The target is the UPF0398 protein A374_03709 from Bacillales.

Target sequence: MKNVLVTGYKAHELGIYNEKHEGIYYIKKALERRLQQLIEEEGLEWVIISGQSGVEMWAGEVTVHLRENYPHVRLAILTPFQDQQSKWKEERQAQYEELLRQADFVESLSHKPYESPGQLRSKNRFLVQKTDGIVALYDEDKPGSPRFYLENAKLRQENDASYEILYITPYDLEILYEEEQAMRGDFFDQ

Starting nanobody, numbered sequentially along the chain: QVQLVESGGGVVQPGRSLRLSCAASGFTFSIYFMGWYRQAPGKQRELVASINKDGSSTNYADSVKGRFTISRDNSKNTMYLQMNSLKPEDTAVYYCAKILFEGLGLFPYWGQGTQVTVSS

This is the structural model for those sequences.
């Protein structure tokens, strides 16, 4: 798996409205573990995101961090249209623009500003078709924005069984949280 | 195996009180946020109240602020909801929930629920 699409819930879908939210640490740790495994065991070279808020942005940050130990790994940001950040709050715009500067490849798939929902549907289809698999922070029992990618991914997998669909679930986050609490010994000091 | 068992529901007149309890087992109760959710007929399940690990911070839906009080006893693995000044719109099935982080309520683990009915 050389090229992986990484996606998940948007920040607001997770109830995350600021960068200090405790859950971000565990989301990034779960992403890091999964991406590191793909690098070491499956020959991952490119992480691809569309720049959506939440999981995709955090996966981009994790990828930039992972390049410190895996300098062959690259980040691509393939946006559905130009200037998607233009109406966001200043702090969120700055974070997005910093990630664009750190990415190895940045391109707008439509080369236009937002015009219609069709740009999003085309981006979803294109990114699934041009990658070897998808990593999604998602739970099928809790529908959200990743379902549009996953619909395309499942169709591709029907025609190409080598296309991989890998989940990171909220339960996986819970396991990481419990492991870290046990290592800290917070309960055992009482 | 995680178990959450709610109790204390019933039928009461408007203006009366009920106290719900949630007995928890199968996990380390003291490290989780806990919450009460409710689901009225034909509506989506909504957060009513949440409480952090040691009980030092609580959060309430606007519709219940000042009337409901969430609490926990980590030595007994039990969470409570004191419901005062009950109104007909409080009629719902009430669920105890294990929550990983406050605000990250996408994926609570649920109990079976207890019915609360407020009618004249």
């Amino acid at each position: 798996m050389k090229n992986v699409l990484v996606t998940g819930y948007k920040a607001h879908e997770l109830g995350i409205y600021n960068e200090k939210h405790e859950g971000i640490y565990y989301i990034k740790k779960a992403l890091e573990r999964r991406l590191q495994q793909l690098i070491e065991e499956e020959g991952l070279e490119w992480v691809i995101i569309s720049g959506q808020s939440g999981v995709e942005m955090w996966a981009g940050e994790v990828t930039v961090h992972l390049r410190e130990n895996y300098p062959h790994v690259r980040l691509a940001i393939l946006t559905p249209f130009q200037d998607q950040q233009s109406k966001w709050k200043e702090e969120r715009q700055a974070q997005y623009e910093e990630l664009l500067r750190q990415a190895d490849f940045v391109e707008s798939l439509s080369h236009k500003p937002y015009e219609s929902p069709g740009q999003l549907r085309s981006k979803n289809r294109f990114l699934v078709q041009k990658t070897d698999g998808i990593v999604a922070l998602y739970d099928e029992d809790k529908p959200g924005s990743p379902r549009f990618y996953l619909e395309n991914a499942k169709l591709r997998q029907e025609n190409d069984a080598s296309y991989e669909i890998l989940y990171i679930t909220p339960y996986d986050l819970e396991i990481l949280y419990e492991e870290e609490q046990a290592m800290r010994g917070d309960f055992f000091d009482q | 195996q995680v178990q959450l068992v709610e109790s204390g529901g019933g039928v009461v007149q408007p203006g009366r009180s009920l106290r719900l309890s949630c007995a928890a087992s199968g996990f380390t109760f003291s490290i989780y946020f806990m919450g009460w959710y409710r689901q009225a007929p034909g509506k989506q399940r909504e957060l009513v109240a949440s409480i952090n690990k040691d009980g030092s911070s609580t959060n309430y839906a606007d519709s219940v602020k000042g009337r409901f009080t969430i609490s926990r006893d980590n030595s007994k693995n039990t969470m409570y909801l004191q419901m005062n000044s009950l109104k007909p719109e409080d009629t719902a099935v009430y669920y105890c929930a294990k929550i990983l982080f406050e605000g990250l309520g996408l994926f609570p683990y649920w109990g079976q629920g207890t019915q609360v009915t407020v009618s004249s």

All structures and binding outcomes here are computed predictions, with no experiments behind them.

The first candidate makes the change Y32W in the binder's CDR1. Scoring suggests poorer binding than for the parent, meaning the best design so far, here the starting nanobody. Y32 lies against the target's E174 and E178 and hydrogen bonds to both. Tryptophan is bulkier and lacks the hydroxyl, which may suit these carboxylates less well, but the variant has no reliable pose to confirm this.

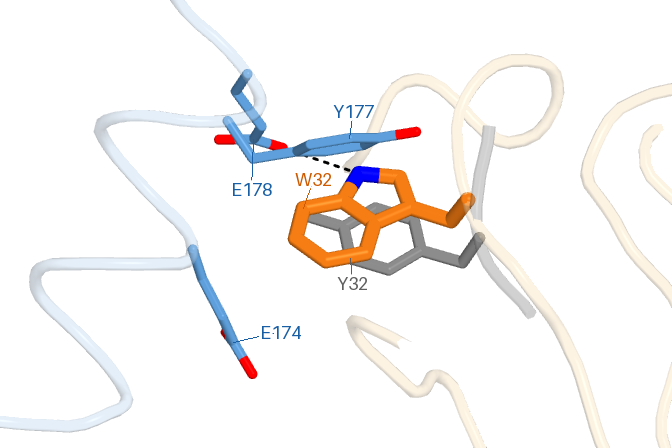
Y32W beside target residues E174, Y177 and E178, with the old side chain in gray, the new one in orange and the target's residues in blue. Only one of the repeated predictions is pictured each time, with dashes for its possible hydrogen bonds; the text counts only contacts that most of the models share.

The next candidate is L100Y in CDR3, and in a word, its predicted binding is worse. The parent's leucine rests on L173, E174 and Y177 along a target helix. The variant cannot be placed with confidence, so it is only an inference that a rigid ring with a polar tip fits this spot poorly.

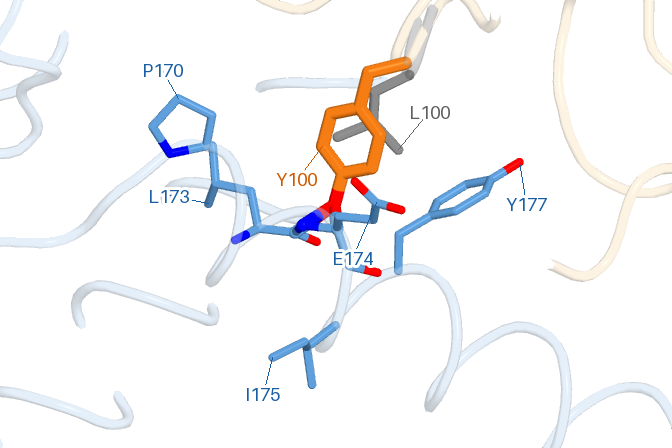
L100Y with target residues P170, L173, E174 and Y177.

There is reason to expect that L106F, also in CDR3, leaves binding about the same. L106 contacts the target's Y9, E13 and L14, and its backbone hydrogen bonds to K142. Phenylalanine instead lies against L14 and K142 without that bond, while binder L104 picks up target H21. The gains and losses may cancel, and the parent stays.

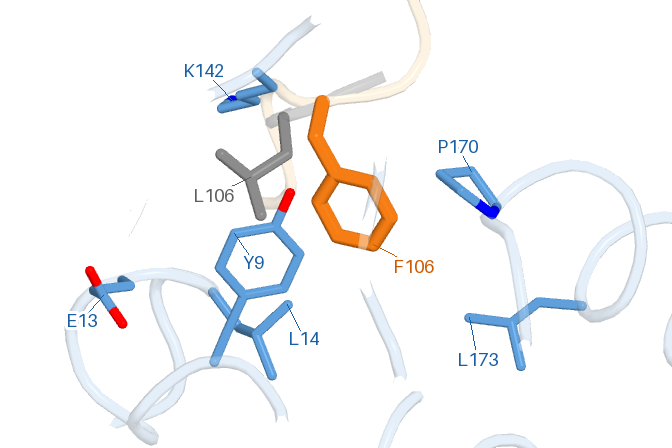
L106F with target residues Y9, E13, L14 and K142.

Swapped into the parent, the CDR3 change F107Y impairs predicted binding. F107 sits against the rings of the target's Y9 and P170. An added hydroxyl could be costly to bury in this largely nonpolar spot, though there is no dependable pose to show where it goes.

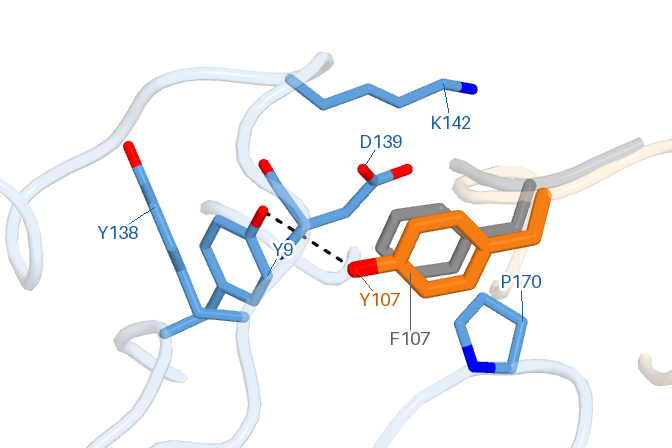
F107Y with target residues Y9, Y138, D139, K142 and P170.

For the I31W candidate in CDR1, the computed verdict is a roughly equivalent binder. I31 touches the target's Y177, Q181 and F187, whereas tryptophan lies on E178 and Q181. Both make a backbone hydrogen bond to Y177. The larger side chain seems to trade one patch of surface for another, and the parent is kept.

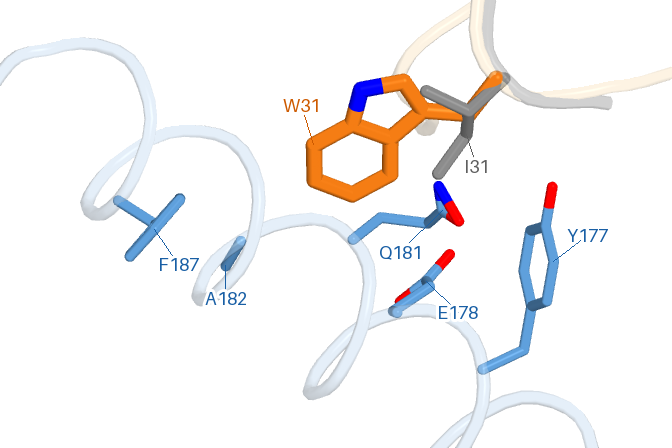
I31W with target residues Y177, E178, Q181, A182 and F187.

With K98F in CDR3, modelled binding moves downward from the parent. K98 forms a salt bridge with the target's E174, which an uncharged phenyl ring cannot do. Loss of that charge pair is the likely cause, although the variant's own pose is uncertain.

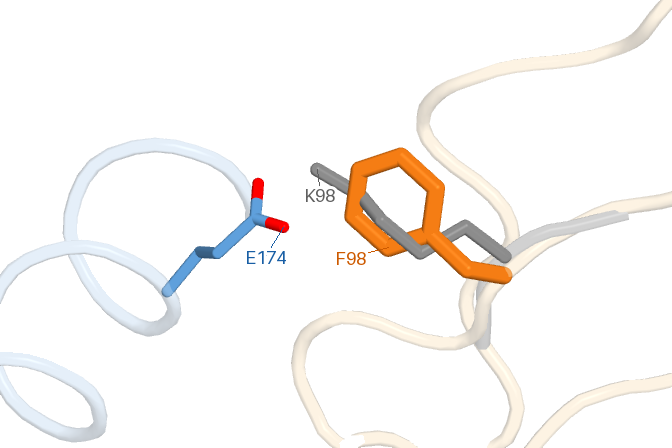
K98F, laid onto the parent's pose, with target residue E174.

The next candidate combines I31F in CDR1, K53S in CDR2, and K98Y and F101Q in CDR3. Scoring suggests poorer binding. In the parent, I31 and K53 hydrogen bond to target Y177, K98 pairs with target E174, and F101 nestles among the target's H21, E22, G23, Y26 and Y177. The set removes two positive charges near an acidic surface, along with the ring at 101. No trustworthy pose emerges, and no single change can be blamed.

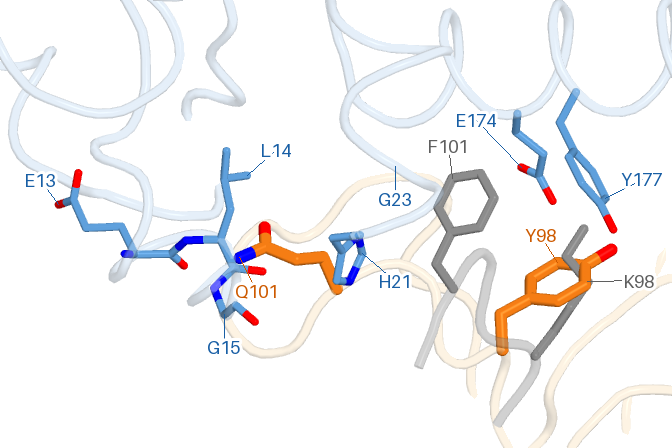
F101Q and K98Y, laid onto the parent's pose, with target residues including H21, G23, E174 and Y177.

Summed up in a word, the prediction for K53R in CDR2 is better. Lysine here only hydrogen bonds to the target's Y177. Arginine keeps that bond, also lies against the tyrosine, and forms a salt bridge with target E22. Its longer reach and flat, charged end plausibly let it serve two target helices at once. This candidate becomes the parent.

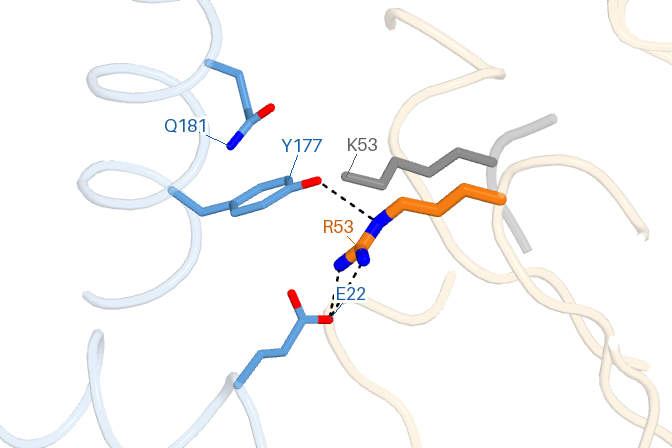
K53R with target residues E22, Y177 and Q181.

The CDR3 changes L104V, G105N, L106M and P108A come together, and there is reason to expect that they make binding much stronger. In the current parent, L104 touches only target L14, while valine touches both L14 and I16. M106 keeps the backbone hydrogen bond to target K142 and adds contact with Y9 and L14, which L106 lacks in this parent. Binder position 105 has no lasting contact before or after, A108 only grazes K142, and binder F101 loses target Y177.

A better fit on this mostly hydrophobic patch is a reasonable reading, but this candidate alone cannot divide the credit. All four changes pass into the new parent.

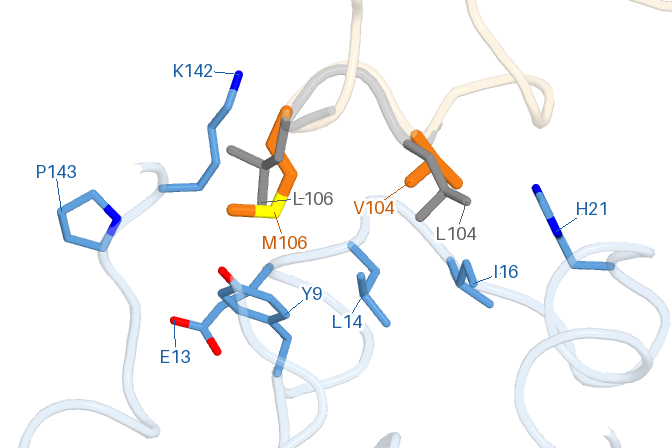
L106M and L104V with target residues including Y9, L14, I16 and K142.

Introduced into this parent, the reversion V104L weakens predicted binding. Leucine holds on to the target's L14 but loses I16, and binder F101 returns to target Y177. This isolates position 104 and shows that valine contributes in the remodelled loop, perhaps because its compact, beta-branched shape settles against both target side chains. V104 stays.

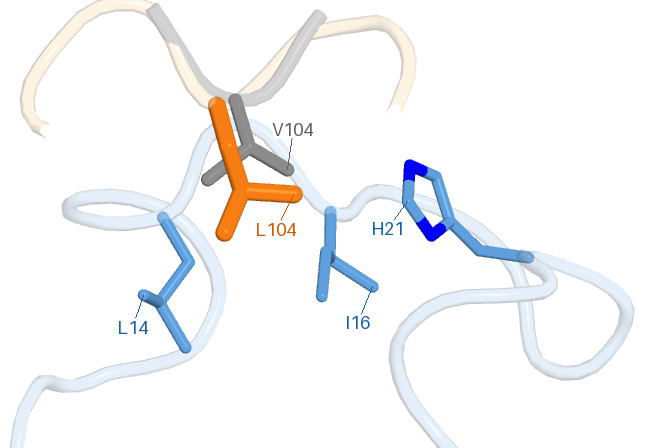
V104L with target residues L14, I16 and H21.

On the F107W candidate, the predicted verdict is a binder about equal to the parent. F107 now contacts the target's L14 and P170. Tryptophan keeps both and extends to Y9, L137 and L173, while binder I31 loses target F187. The site appears to have room for a larger ring, but the wider contact brings no clear gain, so phenylalanine is retained.

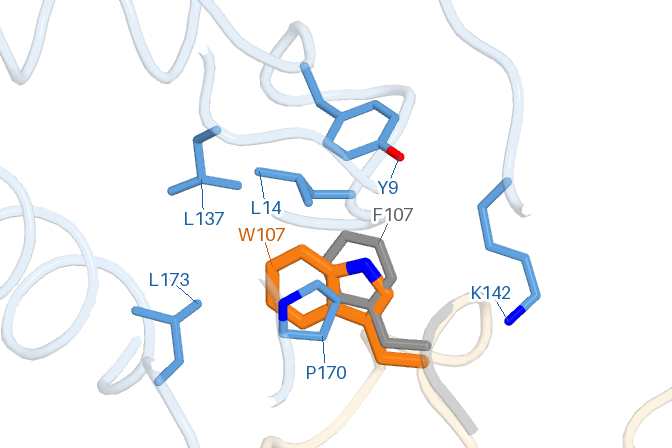
F107W with target residues Y9, L14, L137, P170 and L173.

After Y32F and F33Y in CDR1, together with E102D and F107Y in CDR3, modelled binding moves sharply downward. In the parent, Y32 rests on target E174 and hydrogen bonds to E178, F33 just brushes target E22, E102 makes a backbone hydrogen bond to target H21, and F107 sits on target L14 and P170. The variant yields no reliable pose. It removes a hydroxyl from an acidic site and repeats F107Y, which was unfavorable alone, but the share of each change is unknown.

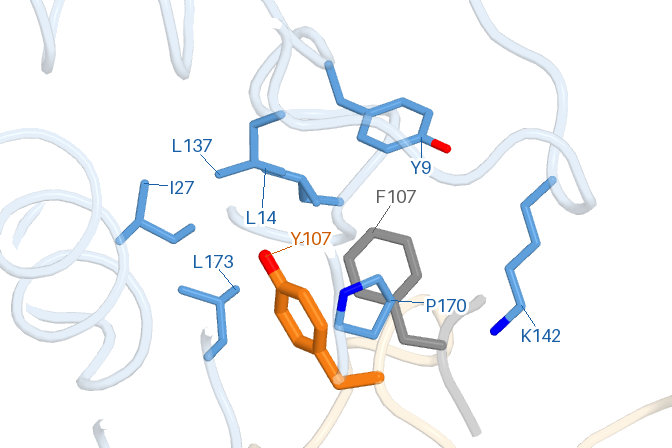
F107Y with target residues including Y9, L14, P170 and L173.

Scoring L100V suggests poorer binding to the target. The shorter valine still meets the target's E174 and Y177 but no longer reaches L173. Elsewhere, binder I31 loses target F187 and binder V104 loses target L14, while binder F101 regains Y177. Since tyrosine also fares worse here, the position seems to need leucine's particular size and shape.

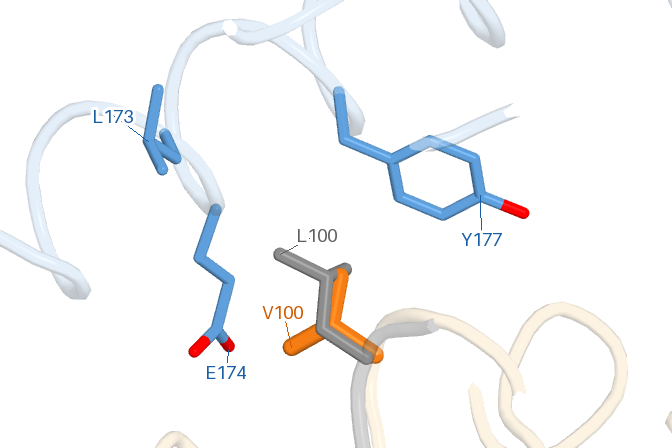
L100V with target residues L173, E174 and Y177.

I31W is now tried on the current parent, and the one-word prediction is better. Isoleucine contacts the target's Y177 and F187. Tryptophan keeps the backbone hydrogen bond to Y177 and spreads along the target helix over E178, Q181 and A182. The same change is neutral in the starting design, where it does not reach A182, so its value appears to depend on the rest of the binder. W31 is carried forward.

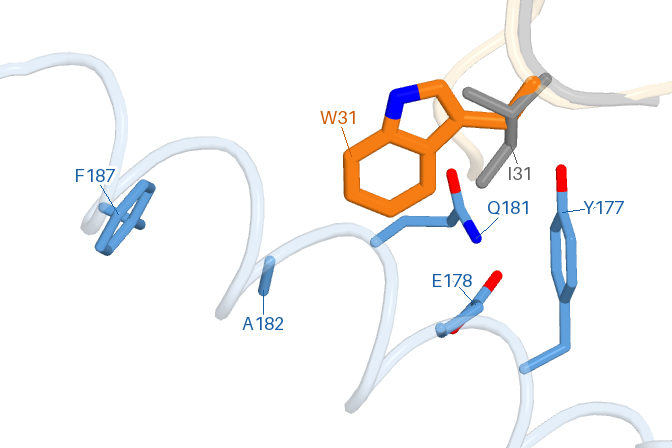
I31W with target residues Y177, E178, Q181, A182 and F187.

There is reason to expect that F33R in CDR1 makes binding weaker. F33 scarcely meets the target's E22, and arginine forms a salt bridge with it. However, binder R53 loses its own bridge to E22 and its packing against target Y177, and binder Y32 exchanges packing on target E174 for Y177. The two arginines probably compete for one carboxylate, so the new bridge comes at the cost of an established one. F33 stays.

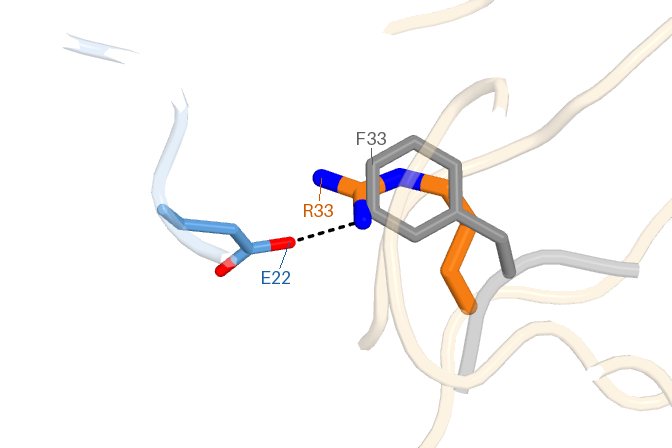
F33R with target residue E22.

Swapped into the current parent, Y32W greatly impairs predicted binding. Tryptophan still lies against the target's E174 and E178, but the tyrosine's hydrogen bonds to both are gone. This agrees with the earlier Y32W result and suggests that covering these glutamates is no substitute for bonding to them.

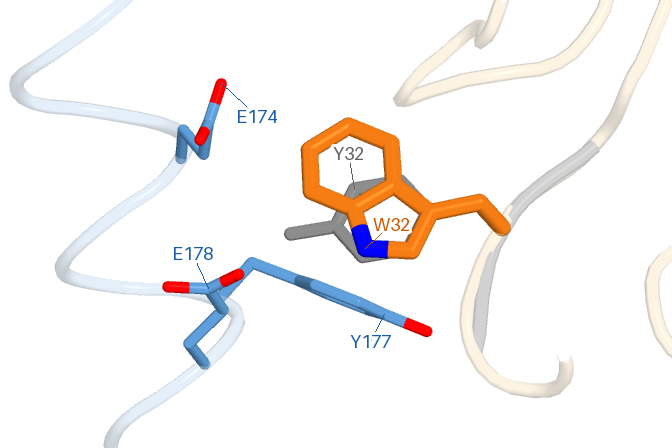
Y32W with target residues E174, Y177 and E178.

The best design overall carries I31W, K53R, L104V, G105N, L106M and P108A. It is predicted to bind far better than the starting nanobody, and its interface is modelled with confidence.

Final sequence: QVQLVESGGGVVQPGRSLRLSCAASGFTFSWYFMGWYRQAPGKQRELVASINRDGSSTNYADSVKGRFTISRDNSKNTMYLQMNSLKPEDTAVYYCAKILFEGVNMFAYWGQGTQVTVSS

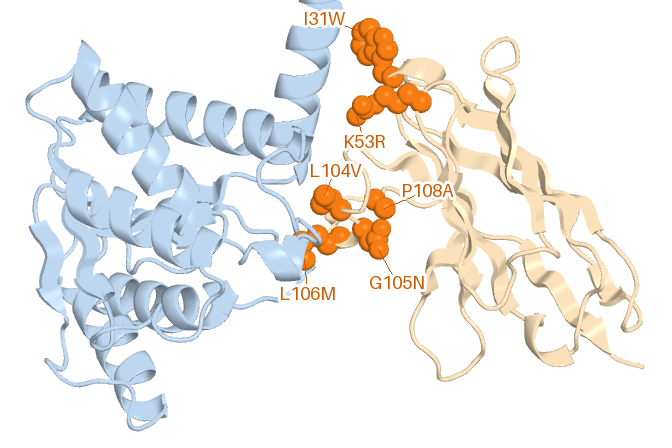
The whole final complex, with the target in pale blue, the binder in pale orange and the side chains that differ from the start as orange spheres.

The predictions favor a binder that meets the target's glutamates with specific polar partners: a tyrosine at 32 hydrogen bonding to E174 and E178, a lysine at 98 pairing with E174, and an arginine at 53 linking E22 to Y177. Along the target helix that carries Y177, they favor leucine at binder position 100, reaching L173, and, once the other changes are present, tryptophan at 31, covering E178, Q181 and A182.

Further along CDR3, the favored side chains are mostly hydrophobic. Binder F101 lies on target E22, G23 and Y26, next to the backbone hydrogen bond from binder E102 to target H21. A compact valine at 104 suits target L14 and I16. Methionine at 106 lies on target Y9 and E13, though its separate contribution is untested. Position 107 takes phenylalanine against target L14, P170 and L173, with tryptophan doing about as well.

The predictions argue against tryptophan at binder position 32, an aromatic ring in place of the charge at 98, tyrosine or valine at 100, a return to leucine at 104, a hydroxyl on the ring at 107, and a second arginine next to target E22. They also favor judging a contact in context, since a new one can displace another, and a change that is neutral in one parent can help in a later one.